Biochemist: The target is a GGDEF domain-containing protein from a Campylobacterota bacterium: MKNRLIQQIHENFITYLEKILEHTHEYEYRKRRYKVEYTIALYIAKESIDSEYIRKHVRDTDKLVVLDSNLVAMIFDFADEEAGFKAAENILSFIEPKLSNDEIYISVVNSKDAIDVDEHIRKALNLLMENIESGFRDIPEYPIF

The starting design is an 85-residue minibinder: MSEEAEEKVDRLMGVLGEEAREEAIPILRALASDDPEAKKVAKHQLIELIRRVVGGDKGKARKANRLAYFAVKAFIEERERRARQ

Backbone model:
């Protein structure tokens, strides 16, 4: 039986990819010029995510991309992998209190783990679907697995 | 086990407790393998281990999963380094 969230991501995969891609140019530029990394994190719930509340609590260098009412992406400009993953985990404190039952799925992919921006975004979307299928809510999925 | 992998495992045991080390290492090595089915099984084993040991503390579970990620990377690098010899 297909999960409704997996079906949502699958049916809108290219649209979501294009929306994230539009916001990656400055991160790709800084990566190339300054030899730094950035992290993409995706958050999906069965209910709407209050993206405006998240936006009030993130720094100007972070990018919030609203993909759907229940699906948001964050782009974190960080020098290393661990700092990016910690930032992605911290965003949960602005999402979870507003959810009725704490059900949220997360994927986190650092730019170091992808050959280019297209693969980076595709990995994040695919890992999100894998996490939903496996039922691993509340725990971020990282790309090694 | 390389010094790097041992350091990463030690960090993970700081969250899970030293008692988990014997169970964790085979799981981490399976996650570092090239076998897709072994990796899938090991992923479930890792999450089950974390939840069993940490309980409902979501912050600790997330930290353990992140530290496991870095331990798996260290095992992958160890394997690749040995393959080049």
């Amino acid at each position: 039986m297909k999960n409704r969230l997996i079906q949502q991501i699958h049916e809108n995969f290219i649209t979501y990819l294009e929306k994230i891609l539009e916001h990656t140019h400055e991160y790709e530029y800084r990566k190339r010029r300054y030899k730094v990394e950035y992290t993409i994190a995706l958050y999906i719930a069965k209910e709407s995510i209050d993206s405006e509340y998240i936006r009030k609590h993130v720094r100007d260098t972070d990018k919030l991309v609203v993909l759907d009412s229940n699906l948001v992406a964050m782009i974190f400009d960080f020098a290393d992998e661990e700092a990016g993953f910690k930032a992605a985990e911290n965003i949960l404190s602005f999402i979870e209190p507003k959810l009725s039952n704490d059900e949220i799925y997360i994927s986190v992919v650092n730019s170091k783990d992808a050959i280019d921006v297209d693969e980076h975004i595709r990995k994040a979307l695919n890992l999100l679907m894998e996490n939903i299928e496996s039922g691993f809510r509340d725990i971020p999925e990282y790309p090694i697995f | 086990m390389s010094e790097e992998a041992e350091e990463k495992v030690d960090r993970l045991m700081g969250v899970l407790g030293e008692e988990a080390r014997e169970e964790a290492i085979p799981i981490l090595r399976a996650l570092a393998s090239d076998d897709p089915e072994a990796k899938k099984v090991a992923k479930h084993q890792l999450i089950e281990l974390i939840r069993r040991v940490v309980g409902g503390d979501k912050g600790k579970a997330r930290k353990a999963n992140r530290l496991a990620y870095f331990a798996v990377k260290a095992f992958i690098e160890e394997r690749e380094r040995r393959a080049r010899q």

How does it sit?

Structural biologist: Its fourth helix lies along a patch of the target where Phe85, Ile139, Tyr142 and Ile144 are bordered by acidic residues. Its third helix meets target Phe136 and Glu141. All structures and binding outcomes here come from computation, not from experiment.

Biochemist: What happens with histidine in place of the binder's Lys58 and tryptophan in place of Tyr69?

Structural biologist: That variant is predicted to destabilize the complex. His58 loses lysine's salt bridges to target Glu96, Asp102 and Asp138. Trp69 keeps much of the aromatic packing but, lacking tyrosine's hydroxyl, gives up hydrogen bonds to target Glu81 and Asp113. Either loss could matter.

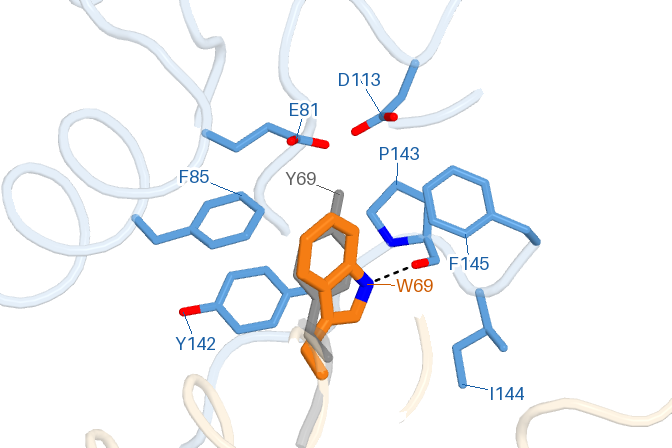
Tryptophan (orange) in place of Tyr69 (gray), with target residues in blue, including Glu81, Phe85 and Asp113. Only one of the repeated predictions is pictured each time, with dashes for its possible hydrogen bonds; the text follows the consensus of the predictions, so the two can differ.

Biochemist: And arginine in place of Lys39, with methionine in place of Phe70?

Structural biologist: Predicted stability is essentially unchanged, so the starting design stays. Position 39 only grazes the target either way. Met70 covers target Glu81, Glu82 and Phe85 as phenylalanine does, suggesting that a ring is not essential.

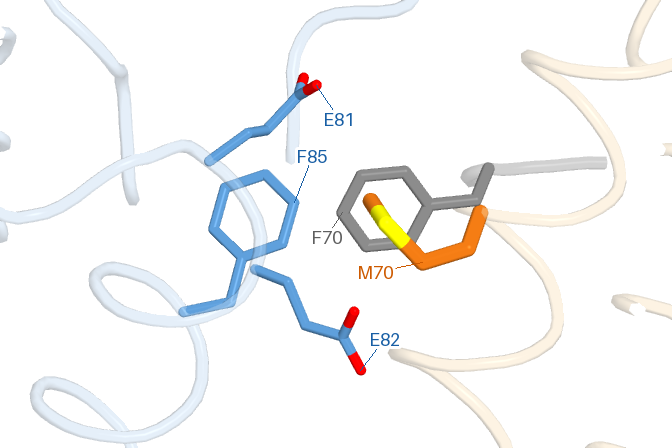
Methionine in place of Phe70, beside target Glu81, Glu82 and Phe85.

Biochemist: In the third helix, what about methionine in place of His44 and lysine in place of Arg51?

Structural biologist: The pair is expected to destabilize the complex. His44 rests against target Phe136, and Arg51 hydrogen-bonds to the backbone of target Arg137. Neither replacement keeps a lasting contact.

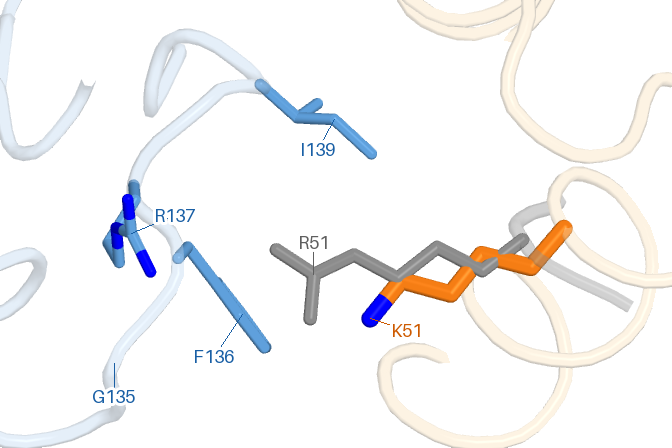
Lysine in place of Arg51, near target Phe136 and Arg137.

Biochemist: Arginine in place of Phe70, on its own?

Structural biologist: This mutation is predicted to destabilize the complex. Arg70 gains a salt bridge to target Glu82 but stops packing against Glu81 and Phe85. Nonpolar coverage seems worth more here than an added charge pair.

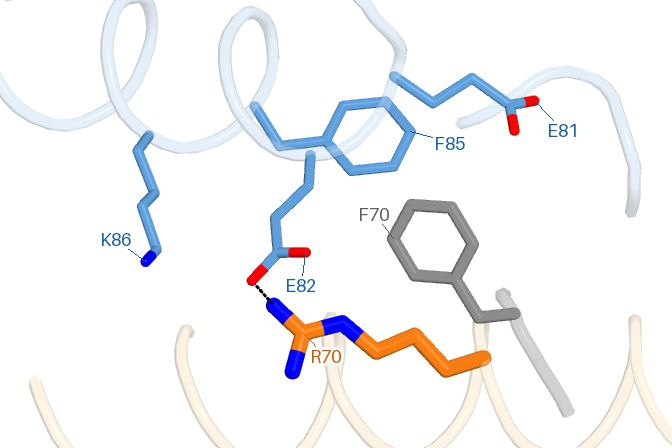
Arginine in place of Phe70, with target Glu81, Glu82 and Phe85.

Biochemist: Glutamate in place of Asn65, and arginine in place of Lys73?

Structural biologist: A large destabilization is predicted, and no reliable binding arrangement emerges. Asn65 ordinarily hydrogen-bonds to the backbone of target Pro140, while Lys73 pairs with target Glu81. Glutamate cannot donate that hydrogen bond and brings negative charge to an acidic surface, making it the likelier culprit.

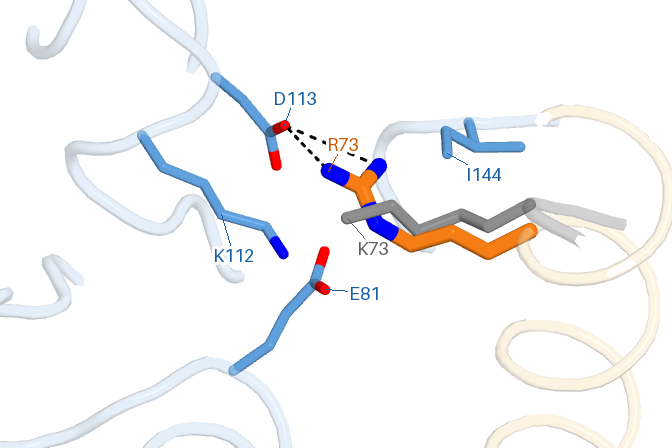
Arginine in place of Lys73, near target Glu81, Lys112 and Asp113.

Biochemist: How about glutamate in place of Arg66 with proline in place of Val72?

Structural biologist: Together they are predicted to destabilize the complex severely, leaving its geometry uncertain. Arg66 forms salt bridges with target Glu82 and Glu89, which glutamate would repel. Proline may also distort the helix where Val72 meets target Ile144.

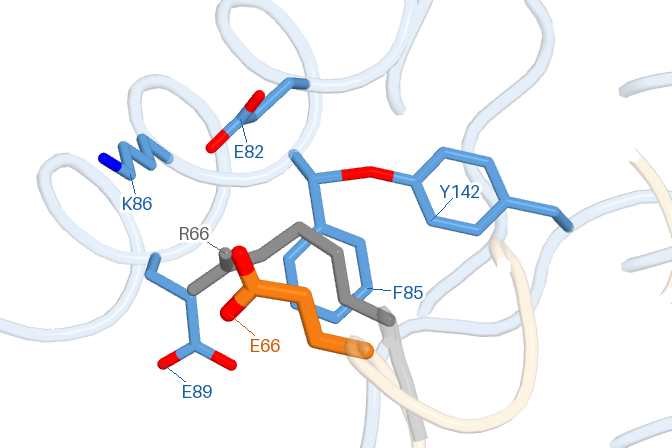
Glutamate in place of Arg66, with target Glu82, Phe85 and Glu89.

Biochemist: Tyrosine in place of Lys58, and valine in place of Arg66?

Structural biologist: The prediction is a greatly destabilized complex. Both positions lose their salt bridges. Tyr58 merely brushes target Asp138, and short Val66 reaches only Phe85, whereas arginine also lies along target Lys86, Glu89 and Tyr142.

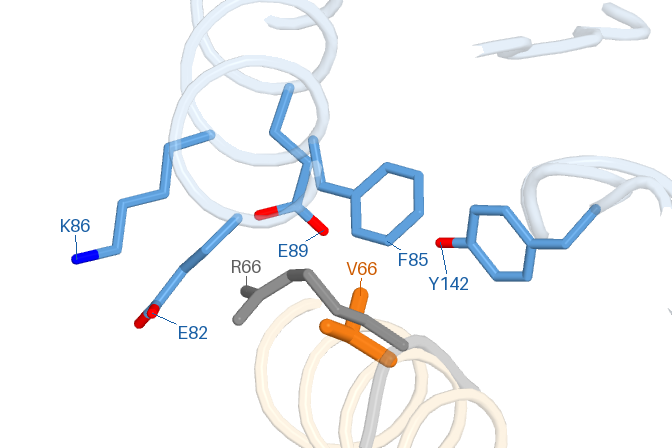
Valine in place of Arg66, near target Phe85, Glu89 and Tyr142.

Biochemist: What does methionine in place of Ala61 do?

Structural biologist: It is predicted to stabilize the complex, and this becomes the best design so far. Local contacts don't explain it: alanine hardly reaches target Ile139, and methionine has no consistent partner. The effect may be indirect, since binder Arg11 now pairs with target Glu82 and binder Ile76 meets target Ile144.

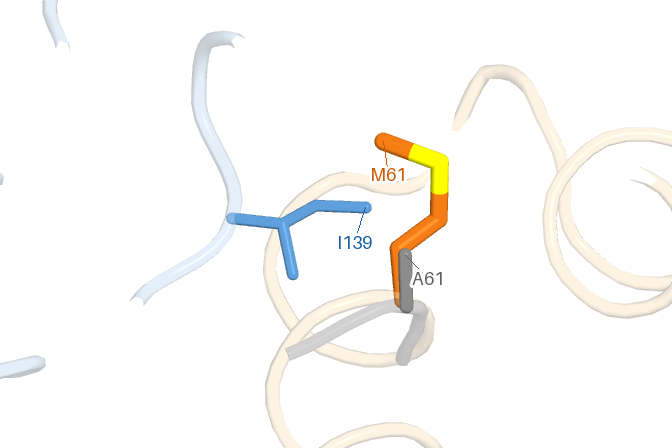
Methionine in place of Ala61, near target Ile139.

Biochemist: With Met61 kept, what about glycine in place of Tyr69 and arginine in place of Lys73?

Structural biologist: Relative to the best design so far, the complex is predicted to be destabilized. Glycine forfeits tyrosine's hydrogen bonds and its packing on target Phe85 and Tyr142. Arg73 keeps the salt bridge to target Glu81 and adds one to Asp113, apparently without making up the difference.

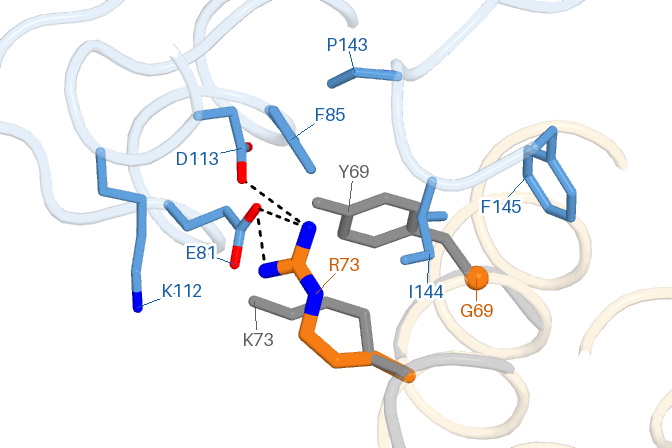
Glycine in place of Tyr69 and arginine in place of Lys73, with target Glu81, Phe85 and Asp113.

Biochemist: Leucine in place of Lys58, and tryptophan in place of Asn65?

Structural biologist: These are predicted to stabilize the complex, and both carry forward. Trp65 retains asparagine's contacts with target Ile139 and the Pro140 backbone, while its broad ring also reaches Phe136, Tyr142 and Phe145. Leu58 trades salt bridges for packing against target Asp138. Binder Met61 now meets target Ile139, although the third helix loses some packing. The aromatic contacts plausibly help, but the mutations' contributions can't be separated.

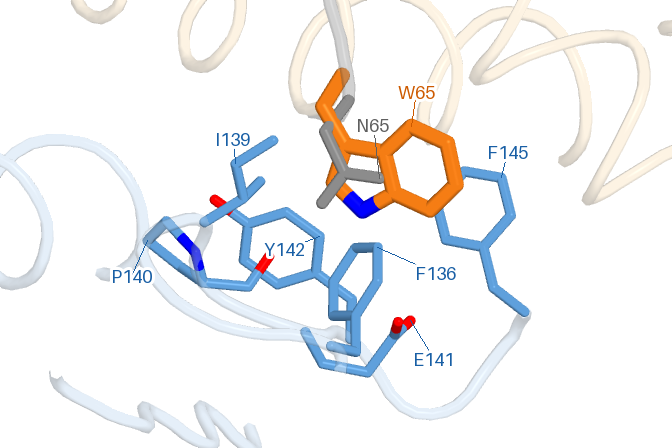
Tryptophan in place of Asn65, among target Phe136, Ile139, Tyr142 and Phe145.

Biochemist: Tyrosine in place of Arg62, with asparagine back in place of Trp65?

Structural biologist: That is expected to destabilize the complex sharply. Tyr62 preserves arginine's packing on target Leu92, Ile139 and Pro140, but not its salt bridge to Glu96. Asn65 gives up the contacts with the target's aromatic rings.

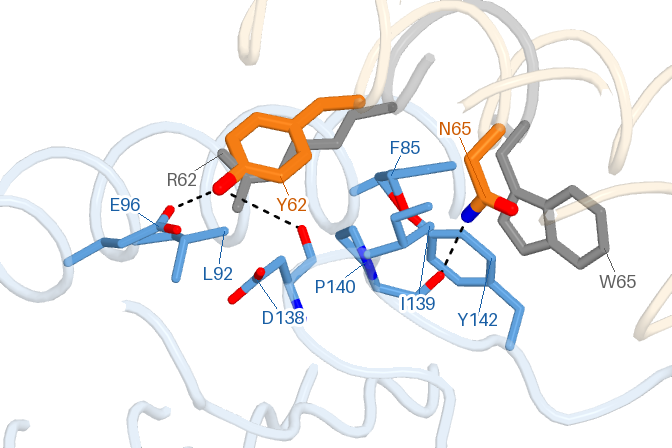
Tyrosine in place of Arg62 and asparagine in place of Trp65, with target Glu96, Ile139 and Tyr142.

Biochemist: Phenylalanine in place of Lys43, and proline in place of Leu46?

Structural biologist: Major destabilization is predicted, with no dependable placement of the binder. In the best design so far, both residues touch target Phe145, and Lys43 pairs with target Glu141. Phenylalanine cannot make that salt bridge, and proline may disrupt the third helix.

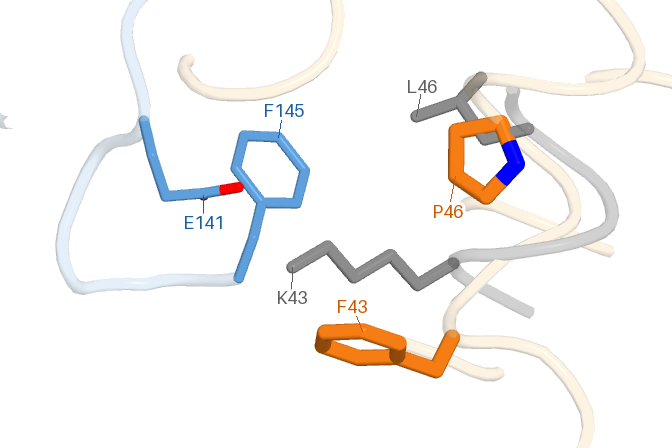
Phenylalanine in place of Lys43 and proline in place of Leu46, laid onto the earlier design's pose beside target Glu141 and Phe145.

Biochemist: What about tryptophan in place of Arg66 and arginine in place of Phe70?

Structural biologist: This variant is predicted to destabilize the complex heavily. Trp66 packs against target Phe85 and Tyr142 but loses the salt bridge to Glu89. Arg70 pairs with target Glu81 yet abandons phenylalanine's packing. Ring and charge apparently cannot trade places.

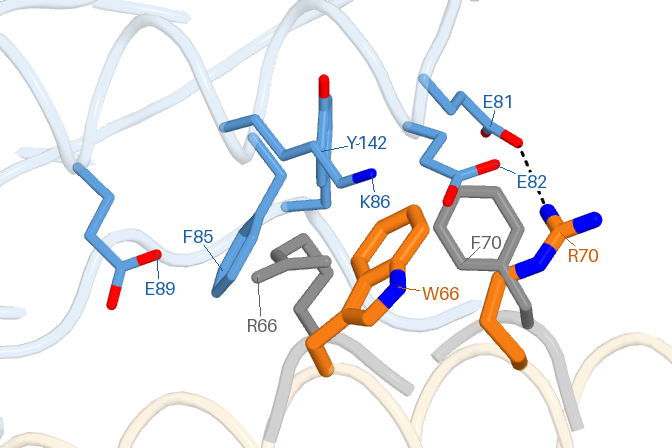
Tryptophan in place of Arg66 and arginine in place of Phe70, with target Glu81, Phe85 and Glu89.

Biochemist: Isoleucine in place of Arg62, and asparagine in place of Lys73?

Structural biologist: The complex is predicted to be far less stable, and no convincing pose is found. Shorter, neutral side chains cannot reproduce the salt bridges to target Glu96 and Glu81, which may anchor opposite ends of the fourth helix.

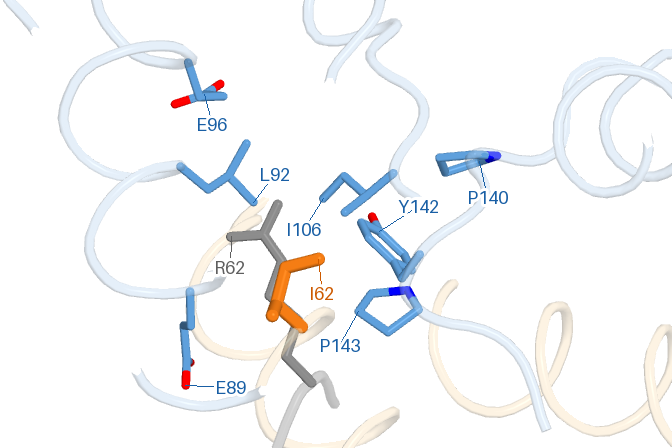
Isoleucine in place of Arg62, near target Leu92, Glu96 and Pro140.

Biochemist: Lysine back in place of Leu58, with tyrosine in place of Phe70?

Structural biologist: Strong destabilization is predicted. Lys58 regains its salt bridges but sits near the target's positive Arg137. Tyr70 hydrogen-bonds to the backbone of target Glu82 and stops covering Glu81 and Phe85, perhaps because its hydroxyl repositions the ring. More polar contacts need not mean a better fit.

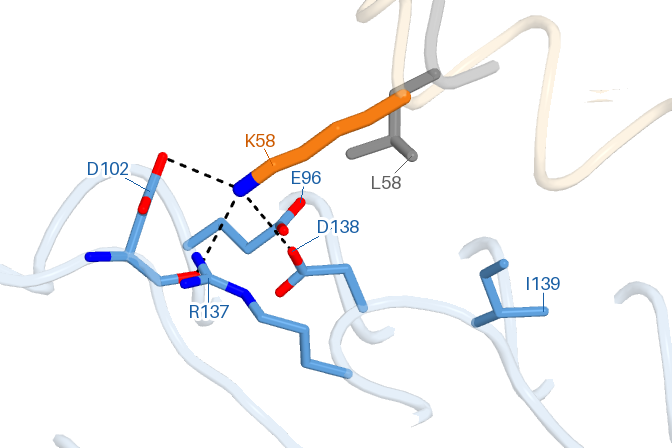
Lysine in place of Leu58, with target Glu96, Asp102, Arg137 and Asp138.

Biochemist: Aspartate in place of Leu31, and glutamate in place of Lys63?

Structural biologist: They are predicted to destabilize the complex greatly. The second helix loses Leu31's packing on target Phe145, and a backbone hydrogen bond between position 63 and target Glu89 disappears. Extra negative charge probably suits this acidic target poorly, too.

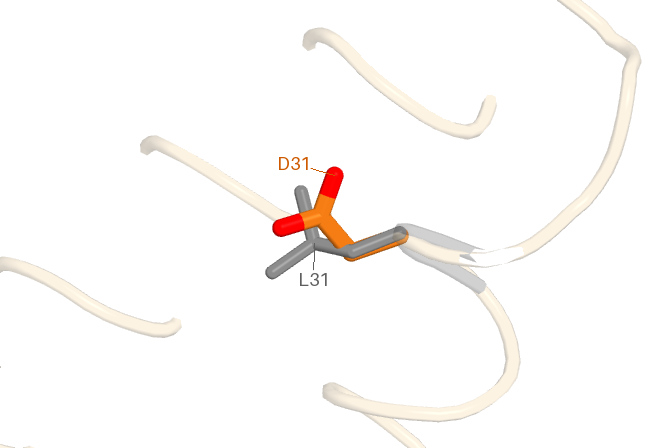
Aspartate in place of Leu31, with the old binder laid onto the new pose and no target residue close enough to draw.

Biochemist: Alanine in place of Val53, and isoleucine in place of Val72?

Structural biologist: The pair is predicted to stabilize the complex, and both are kept. Position 53 has no persistent target contact either way. The larger Ile72 holds target Ile144 and also reaches Phe145, a plausible but unisolated source of the gain. Binder Arg66 also recovers its salt bridge to target Glu82.

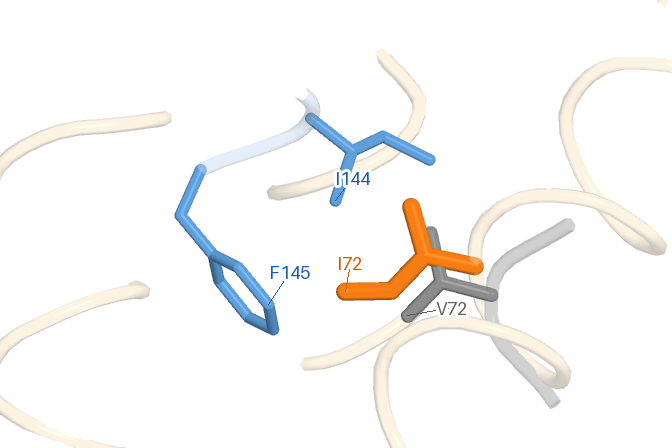
Isoleucine in place of Val72, beside target Ile144 and Phe145.

Biochemist: Which design is best overall?

Structural biologist: That last variant, carrying Ala53, Leu58, Met61, Trp65 and Ile72. Its interface is modelled with confidence, and its complex is predicted to be far more stable than the starting one: MSEEAEEKVDRLMGVLGEEAREEAIPILRALASDDPEAKKVAKHQLIELIRRAVGGDLGKMRKAWRLAYFAIKAFIEERERRARQ

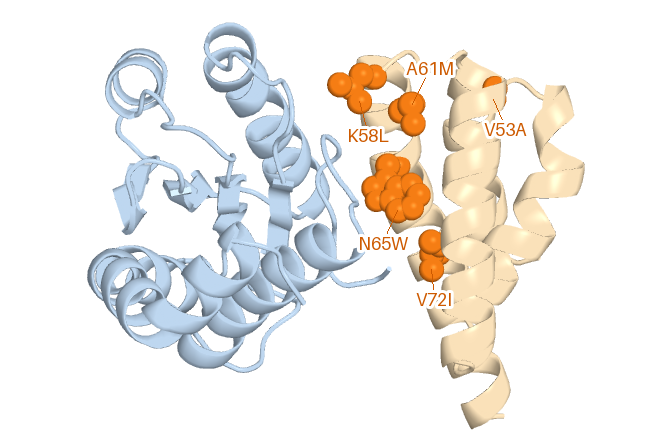
The final complex, with the target pale blue, the binder pale orange and side chains that differ from the start as orange spheres.

Biochemist: So what does this target want from a binder?

Structural biologist: The predictions favor a helix with a hydrophobic face and long, positive side chains reaching the surrounding acids. Binder Trp65 spans the target's Phe136, Tyr142 and Phe145, with Leu58 and Met61 alongside and Ile72 covering target Ile144 and Phe145. Tyr69 supplies both a ring for target Phe85 and a hydroxyl for Glu81 and Asp113. Position 70 suits nonpolar phenylalanine or, seemingly, methionine. Binder Arg62 pairs with target Glu96, Arg66 with Glu82 and Glu89, Lys73 with Glu81, and Lys43 with Glu141.

Though most of the evidence comes from paired mutations, the predictions argue against removing those charges, adding acidic residues at the interface, putting proline in the contacting helices, or trading the packing at position 70 for a polar contact.